# Mutating a nanobody against a stress-response A/B barrel domain-containing protein

Target, a stress-response A/B barrel domain-containing protein: MIKHIVMWRLNDSAYGRSKSENAVKLKNKLLAMKGKVNGLINIEVGFDFSNEKDSCDVVLYSEFEGKQALKEYQLHPDHEEIKRWLSEVRYERRVVDYEI

Starting nanobody, numbered sequentially along the chain: QVQLQESGGGLVQPGGSLRLSCAASGRIFSDNSMSWFRQAPGKEREFVAVAFPGDSGAFYADSVQGRFTVSRDDAKNTVYLQMNSLKPEDTAVYYCAIPVKSEGTPSKDYWGQGTQVTVSA

In silico complex, binder last:
């Protein structure tokens, strides 16, 4: 099983929307990937409540059957569109991919 | 320092067309997106379109999808907005914007002074 964990920090505004509005849009866009990729087992998106100096704003937690499924997710046309849209919204991205 | 200058606004009849230009001066990163916003009297500024760097595509507000086309000429540091099938509700001051990005630092937005578009019978 592959775990794919991503954290973002978002700009205060993008596309004429606030950070919180864009966070909701990001969550909805990511969750819409359910059922589009064979081997995507679980996908969860959370919003930070701590608001500490080192906090990010949004986390993706996802699980895949294997490395090939993760690759297919990352190359999916809908995912590419999310990345392009997100390039205006976020200013920082951190990722950890690990196998169990 | 980035300075933006919009041009090409004017008065046009419904169904008509206009092409707006926004020339950037000063130093900008070639990887920055270039966007159009508009503001009608008494309303908040709203997103219209964005042209991503290179051939990476564009996004449009629903209200202009299929009628407006954004493009860019990176050699001239210029973004264009081709507006077709214009409607009275498109009447607004149109602004271009460049969010200058640096990984790990919030984007810094640069705005033009705006150009008036009036669509009237």
């Amino acid at each position: 099983m592959i775990k794919h964990i991503v954290m973002w920090r978002l700009n205060d505004s993008a596309y004429g929307r606030s950070k919180s509005e864009n966070a909701v849009k990001l969550k909805n866009k990511l969750l819409a990937m359910k059922g589009k990729v064979n081997g995507l087992i679980n996908i969860e998106v959370g919003f930070d409540f701590s608001n500490e100096k080192d906090s990010c704003d949004v986390v993706l937690y996802s699980e895949f059957e294997g490395k090939q499924a993760l690759k297919e997710y990352q190359l999916h046309p809908d995912h590419e569109e999310i990345k392009r849209w997100l390039s205006e919204v976020r200013y920082e991205r951190r990722v950890v991919d690990y196998e169990i | 320092q980035v300075q933006l200058q919009e041009s090409g606004g004017g008065l046009v009849q419904p169904g008509g067309s206009l092409r707006l230009s926004c020339a950037a001066s000063g130093r900008i990163f070639s990887d920055n997106s270039m966007s159009w916003f508009r503001q009608a009297p008494g309303k908040e500024r709203e997103f219209v379109a964005v042209a991503f760097p290179g051939d990476s595509g564009a996004f449009y507000a629903d209200s202009v999808q299929g009628r407006f086309t954004v493009s860019r000429d990176d050699a001239k540091n210029t973004v264009y907005l081709q507006m077709n099938s214009l409607k009275p509700e498109d009447t607004a001051v149109y602004y271009c914007a460049i969010p200058v990005k640096s990984e790990g630092t919030p984007s810094k937005d640069y705005w033009g002074q705006g150009t008036q578009v009036t669509v009237s019978a």

All structures and binding effects described here are computational predictions, and none is an experimental measurement.

## K101→T/S107→H

Both mutations fall in the nanobody's CDR3. K101 forms a salt bridge with target E88 and a hydrogen bond to the backbone of target S87, while S107 hydrogen-bonds to target N11. If the binder undergoes K101→T/S107→H, its complex with the target is predicted to form far less readily.

The mutant cannot be placed reliably on the target. Threonine has neither lysine's reach nor its charge, which could explain this, but the histidine may contribute. The starting design remains the current lead.

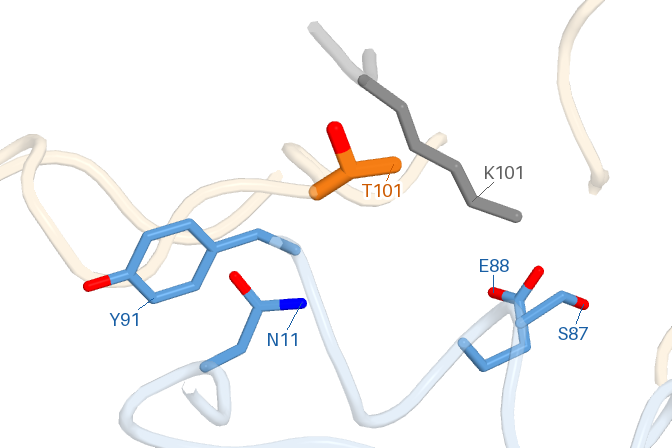
K101→T is laid onto the earlier design's pose near target N11, S87, E88 and Y91, with the old side chain gray, the new one orange and target residues blue. Here and below, any dashes link polar atoms that lie close in one sampled model; some don't hold up in repeat predictions, and the text doesn't count them.

## P99→A

P99, earlier in CDR3, only grazes target E88. With alanine in its place, the binder's predicted hold on the target is tighter.

A99 makes the same marginal contact, so the interface offers no explanation. Removing the proline ring may let the loop settle more comfortably. P99→A is carried forward in the current lead.

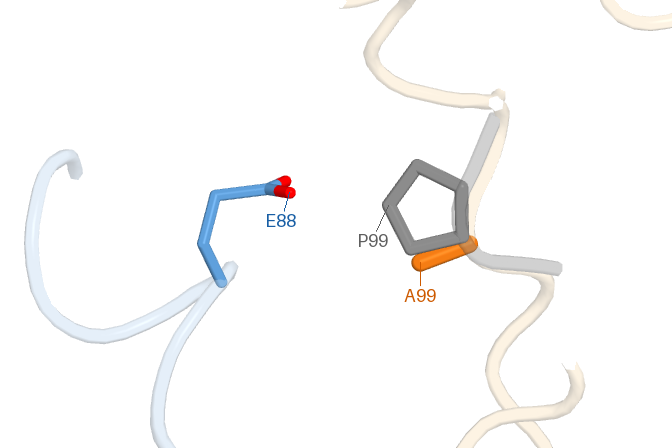
P99→A is shown beside target E88.

## F52→N

F52, in CDR2, rests against R84 and E88 on a target helix. If we introduce F52→N, we can expect much looser binding.

No dependable complex emerges. Although arginine and glutamate are charged, their stems are nonpolar, and a small polar amide is probably a poor cover for them.

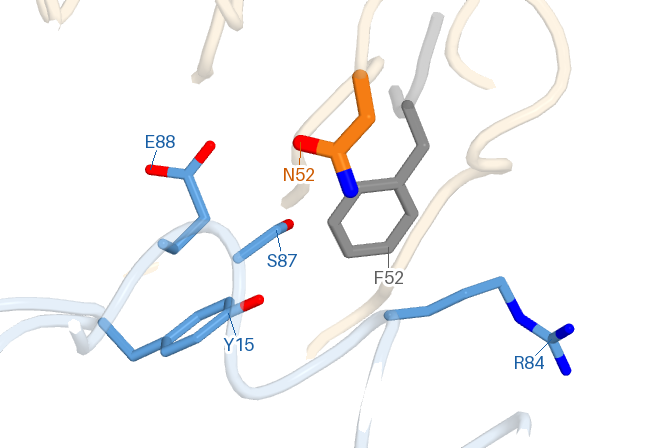
F52→N is shown with target Y15, R84, S87 and E88.

## F52→Y/K101→R

This mutant adds a hydroxyl to the ring lying over target R84 and E88, and enlarges K101, which in the current lead merely brushes target S87. F52→Y/K101→R probably impairs binding severely, according to the prediction.

Both substitutions look conservative, yet the binding mode becomes uncertain. The hydroxyl or the broader guanidinium group may be hard to accommodate, and the pair cannot tell us which.

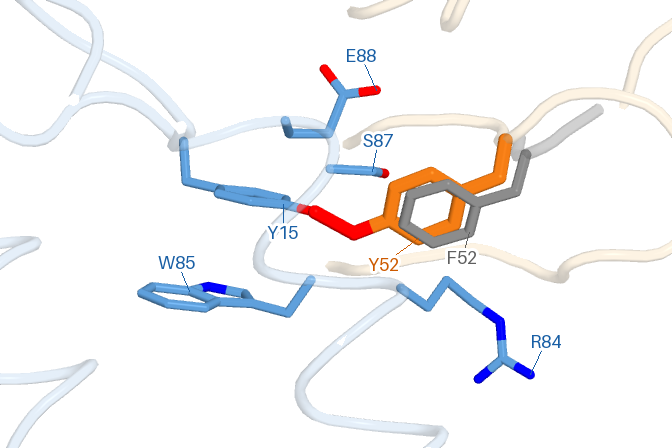
F52→Y is shown with target Y15, R84, W85, S87 and E88.

## F52→W

Here the phenyl ring against target R84 and E88 becomes a larger indole. With F52→W, the complex is predicted to form far less readily.

Again there is no trustworthy placement. Since this mutation comes alone, it suggests that room at position 52 is limited, and that extra aromatic surface is no advantage.

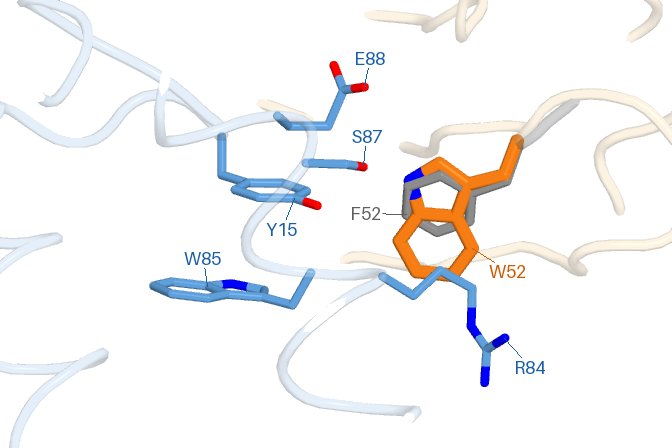
F52→W is laid onto the earlier design's pose near target Y15, R84, W85, S87 and E88.

## F52→L

Leucine replaces the same ring over target R84 and E88 with a smaller, branched hydrocarbon. The computed effect on the binder's hold is a tightening.

L52 keeps both partners, so aromaticity is evidently unnecessary. Leucine likely supplies the nonpolar surface that asparagine lacks while fitting more easily than the rings. F52→L joins P99→A in the current lead.

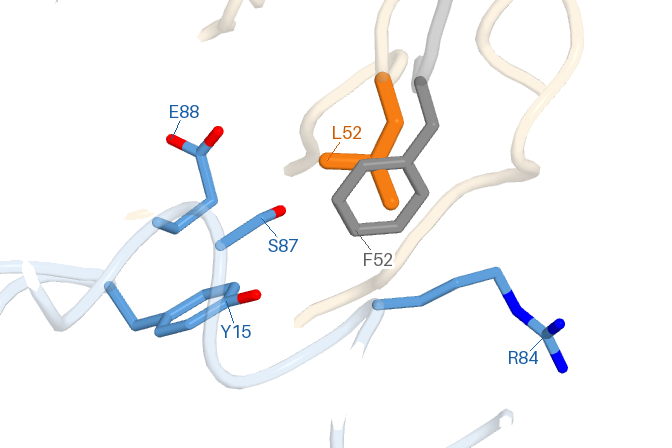
F52→L is shown with target Y15, R84, S87 and E88.

## V50→F/P106→G

V50 in CDR2 lightly touches target Y15 and E88, and P106 in CDR3 leans on target Y91. If we introduce V50→F/P106→G, the prediction is much looser binding.

The mutant finds no convincing position on the target. Phenylalanine may crowd a space suited to valine, while glycine removes both the proline's contact surface and its restraint on the loop. Either could be enough.

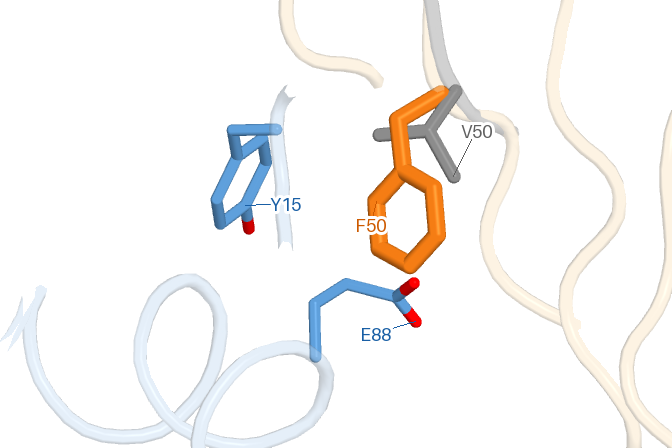
V50→F is laid onto the earlier design's pose near target Y15 and E88.

## G104→N/T105→G

The binder's G104 makes a backbone-to-backbone hydrogen bond with Y91 on a target strand, which the neighbouring T105 only skims. G104→N/T105→G is expected to impair binding.

N104 has no persistent contact, and G105 stays at the margin of Y91. The effect spreads along CDR3: K101 loses its packing and salt bridge with target E88, and E103 its salt bridge with target R90. This suggests a change in loop shape, perhaps because position 104 needs the backbone freedom of glycine.

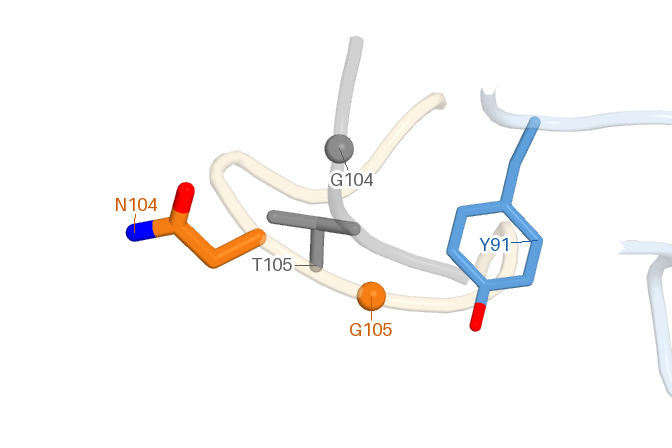
G104→N/T105→G is shown near target Y91, with the old binder laid onto the new pose.

## K101→I

In the current lead, K101 lies along target E88, pairs with its charge and hydrogen-bonds to the backbone of target S87. If the binder undergoes K101→I, the modelled complex forms far less readily.

No reliable arrangement is found. Isoleucine offers hydrocarbon surface but neither a charge nor a side-chain hydrogen-bond donor, so this single mutation argues that lysine's amino group, and the reach to deliver it, matter here.

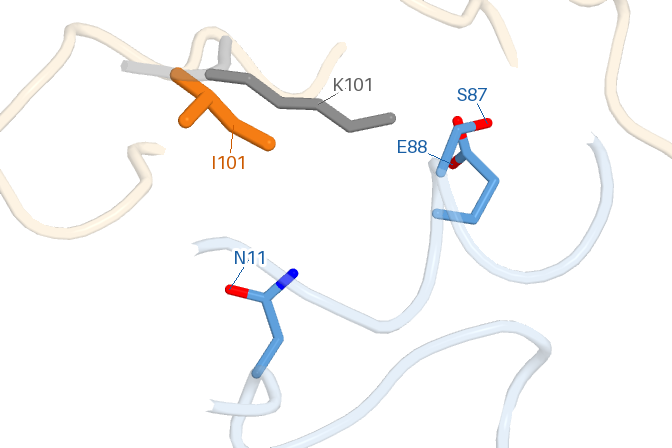
K101→I is laid onto the earlier design's pose near target N11, S87 and E88.

## L52→M/T105→H

L52 covers target R84 and E88, while T105 sits at the fringe of target Y91. With methionine and histidine in their places, the predicted hold is much looser.

M52 retains E88 but loses R84, and H105 remains peripheral. A flexible, unbranched chain may fill this site less well than leucine. That modest contact change hardly accounts for so large a drop, however, and the histidine may share responsibility.

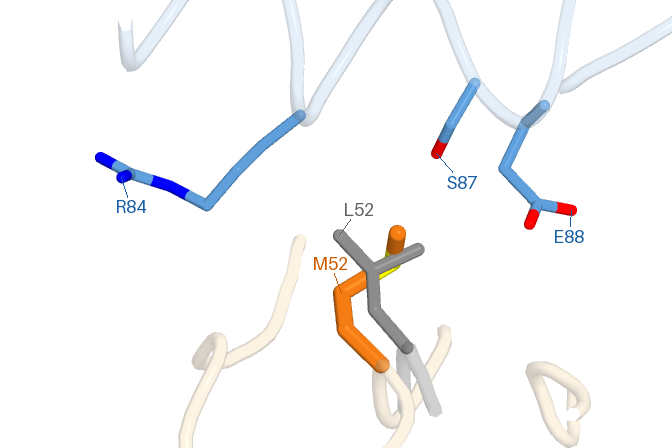
L52→M is shown with target R84, S87 and E88.

## S102→R/G104→S

In CDR3, S102 has only a glancing contact with target Y91, whereas G104 bonds to its backbone. If we introduce S102→R/G104→S, we should see looser binding in the model.

R102 gains nothing, and S104 trades the hydrogen bond for faint contacts with target Y91, E92 and R94. Once more K101 lets go of target E88, and E103 loses its salt bridge to target R90. Seeing the same losses in both mutants that replace G104 points to the glycine, although neither isolates it.

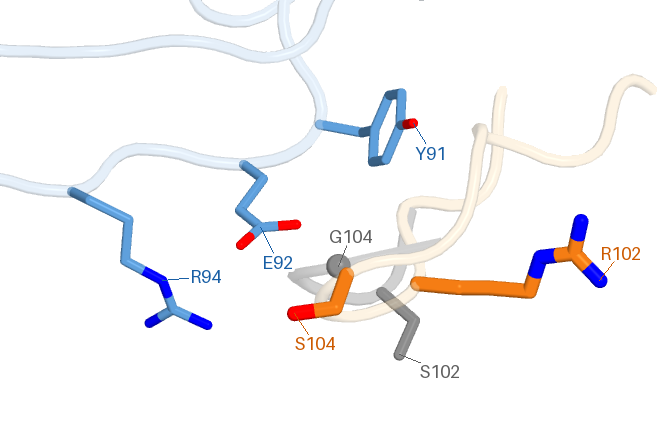
S102→R/G104→S is shown with target Y91, E92 and R94.

## S56→D/E103→L

S56 in CDR2 now only brushes target R84. E103 in CDR3 forms a salt bridge with target R90 and a hydrogen bond to the backbone of target R93. S56→D/E103→L is predicted to impair binding greatly.

D56 forms no salt bridge with R84, despite the complementary charge. L103 makes no lasting contact, and the backbone bond from G104 to target Y91 disappears too. The glutamate plausibly pins this stretch of CDR3 to the target strand, though a cost from the aspartate cannot be excluded.

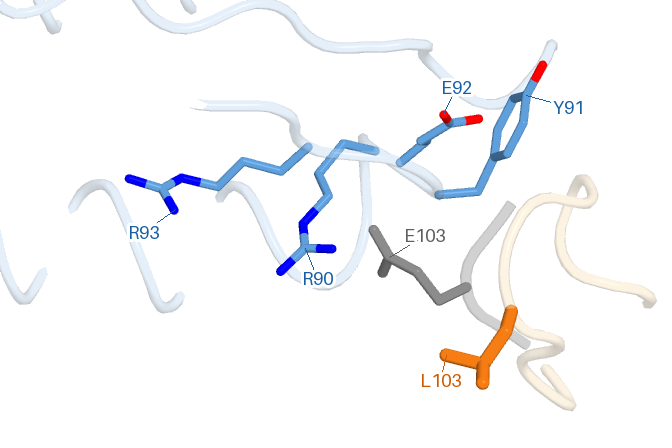
E103→L is shown with target R90, Y91, E92 and R93.

## S102→A

This mutation removes the hydroxyl from S102, on the outskirts of target Y91. With S102→A, the complex is predicted to form about as readily as before.

A102 is just as peripheral, so the hydroxyl seems dispensable even though its neighbours in the loop make salt bridges. The current lead keeps serine.

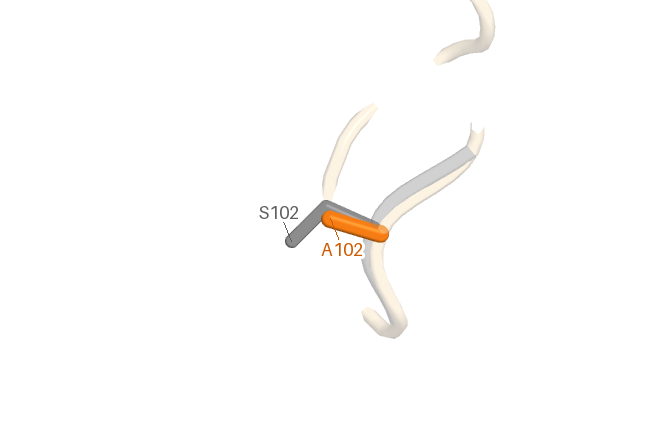
S102→A is shown with no target residue close enough to be drawn.

## S56→G/A99→R

S56 makes only slight contact with target R84, and A99 has no consistent partner in the current lead. After S56→G/A99→R, the binder's computed hold on the target is much tighter.

R99 hydrogen-bonds to the backbones of target S13 and E88, linking a loop and a helix of the target. G56 remains marginal, and K101 gives up its packing against E88 while keeping the salt bridge. Arginine's length and hydrogen-bond donors offer the likeliest explanation, but glycine might also relax CDR2. Both mutations enter the current lead.

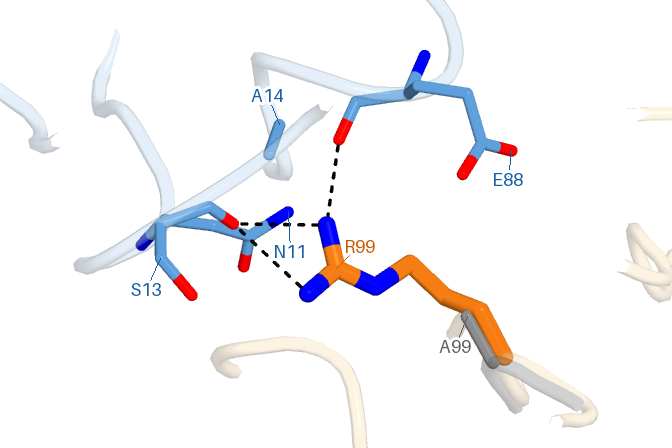
A99→R is shown with target N11, S13, A14 and E88.

## R99→Q/T105→V

R99 spans the backbones of target S13 and E88, and T105 still just skims target Y91. If we introduce R99→Q/T105→V, much looser binding is predicted.

Q99 keeps the bond to the E88 backbone and lies against that residue, but loses S13. V105 stays marginal. The shorter, neutral glutamine seems unable to bridge both sides, which supports a role for arginine, with the caveat that position 105 also changes.

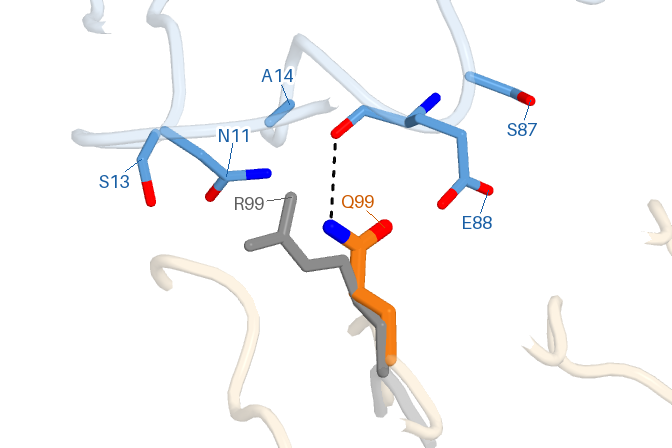
R99→Q is shown with target N11, S13, A14, S87 and E88.

## F59→W/K101→N

F59 in CDR2 nestles among target Y15, E81, R84 and W85, while K101 engages the target's S87 backbone and E88 charge. F59→W/K101→N probably impairs binding, as modelled.

W59 keeps only Y15 and W85, and N101 merely brushes S87. Elsewhere L52 loses target R84, while framework F47 picks up target G16 and E103 picks up target E92. The binder appears to shift, and the new contacts apparently fail to repay the lost salt bridge and helix packing. The two mutations' shares cannot be separated.

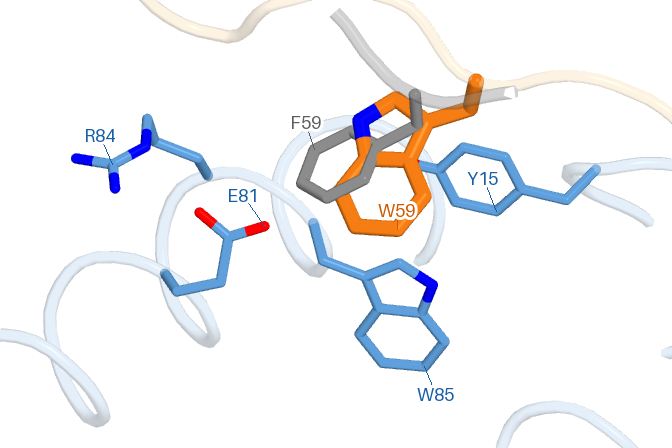
F59→W is shown with target Y15, E81, R84 and W85.

## S107→Y

S107 hydrogen-bonds to target N11 through both its backbone and its side chain. If the binder undergoes S107→Y, the complex is expected to form about as readily.

Y107 preserves the backbone bond, lies against target N11, R90 and Y91, and hydrogen-bonds to the R90 backbone. These additions may simply offset the lost serine side-chain bond, a reminder that a larger contact surface need not bring a benefit. The current lead retains S107.

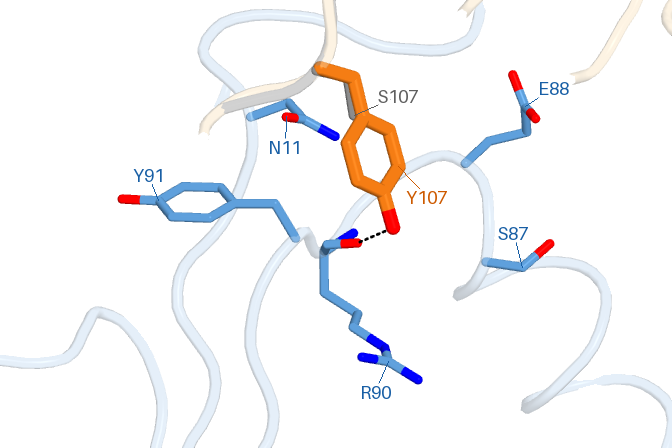
S107→Y is shown with target N11, S87, E88, R90 and Y91.

## S33→A

S33, in CDR1, hydrogen-bonds to target E88. With alanine there, the predicted hold is looser.

A33 still sits against E88 but has no hydroxyl to offer, and a new contact between the binder's E103 and target E92 does not compensate. A carboxylate enclosed by binder residues likely needs polar partners, which would explain why this hydroxyl matters when that of S102 does not.

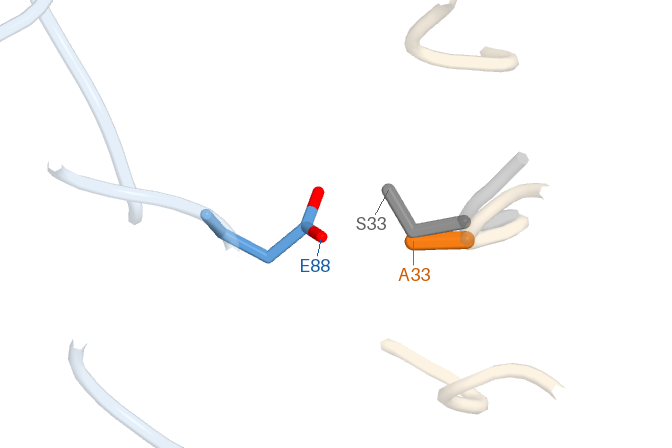
S33→A is shown beside target E88.

## R99→Y/T105→I

This mutant replaces the arginine bonded to the backbones of target S13 and E88, along with the threonine at the edge of target Y91. If we introduce R99→Y/T105→I, we can expect far looser binding.

The complex can no longer be modelled with confidence. A rigid phenol probably cannot reproduce arginine's bridge and may crowd the site. Still, every mutant that alters T105 fares worse and none alters it alone, so the threonine could matter more than its contacts suggest.

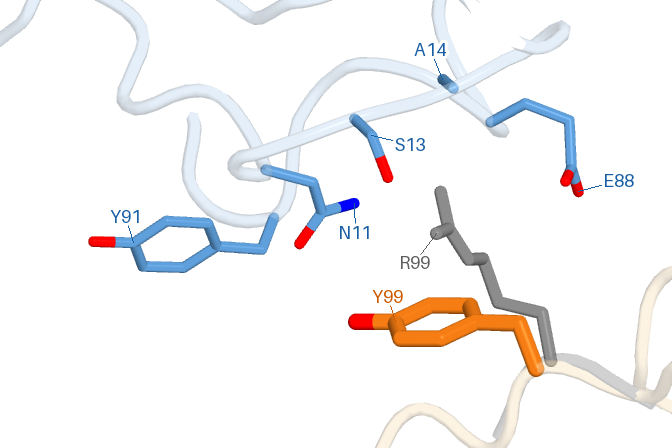
R99→Y is laid onto the earlier design's pose near target N11, S13, A14, E88 and Y91.

## F52→L/S56→G/P99→R

The best design overall carries these three changes, reaching R99 by way of alanine. It is predicted to bind far better than the starting nanobody, and its interface is modelled with confidence.

Final sequence: QVQLQESGGGLVQPGGSLRLSCAASGRIFSDNSMSWFRQAPGKEREFVAVALPGDGGAFYADSVQGRFTVSRDDAKNTVYLQMNSLKPEDTAVYYCAIRVKSEGTPSKDYWGQGTQVTVSA

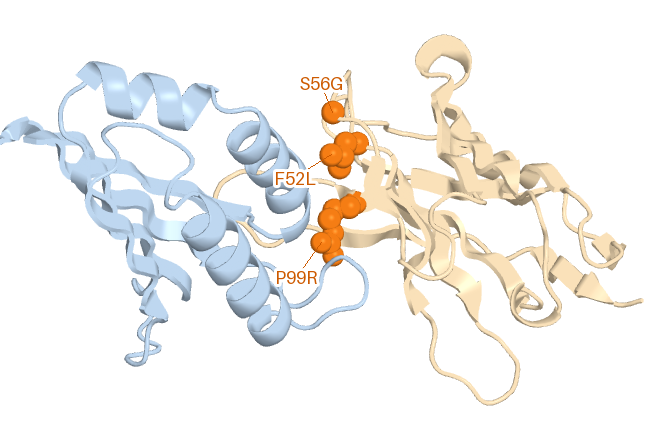
The whole final complex is shown with the target pale blue, the binder pale orange and the side chains that differ from the start as orange spheres.

## What this target wants from a binder

The predictions favor a binder organized around target E88. That means a small hydroxyl at binder position 33, a lysine at 101 to pair with the charge and reach the target's S87 backbone, and an arginine at 99 to bridge the backbones of target E88 and S13.

Over the target helix and nearby Y15, they favor nonpolar side chains of well-matched size. Leucine does best at binder position 52, alongside V50, F59 and framework F47. Along the target strand, they favor keeping the binder's acidic E103 for target R90 and R93, and G104 and P106 for target Y91. Binder S107 secures target N11, although tyrosine serves about equally. Position 102 tolerates alanine, and the glycine at 56 is untested on its own.

The predictions argue against a small polar residue or a larger ring at 52, replacing the lysine at 101, and removing the hydroxyl at 33. On the less direct evidence of paired mutations, they also discourage extra bulk at 50 or 59, replacing R99, and disturbing the CDR3 stretch from E103 to P106.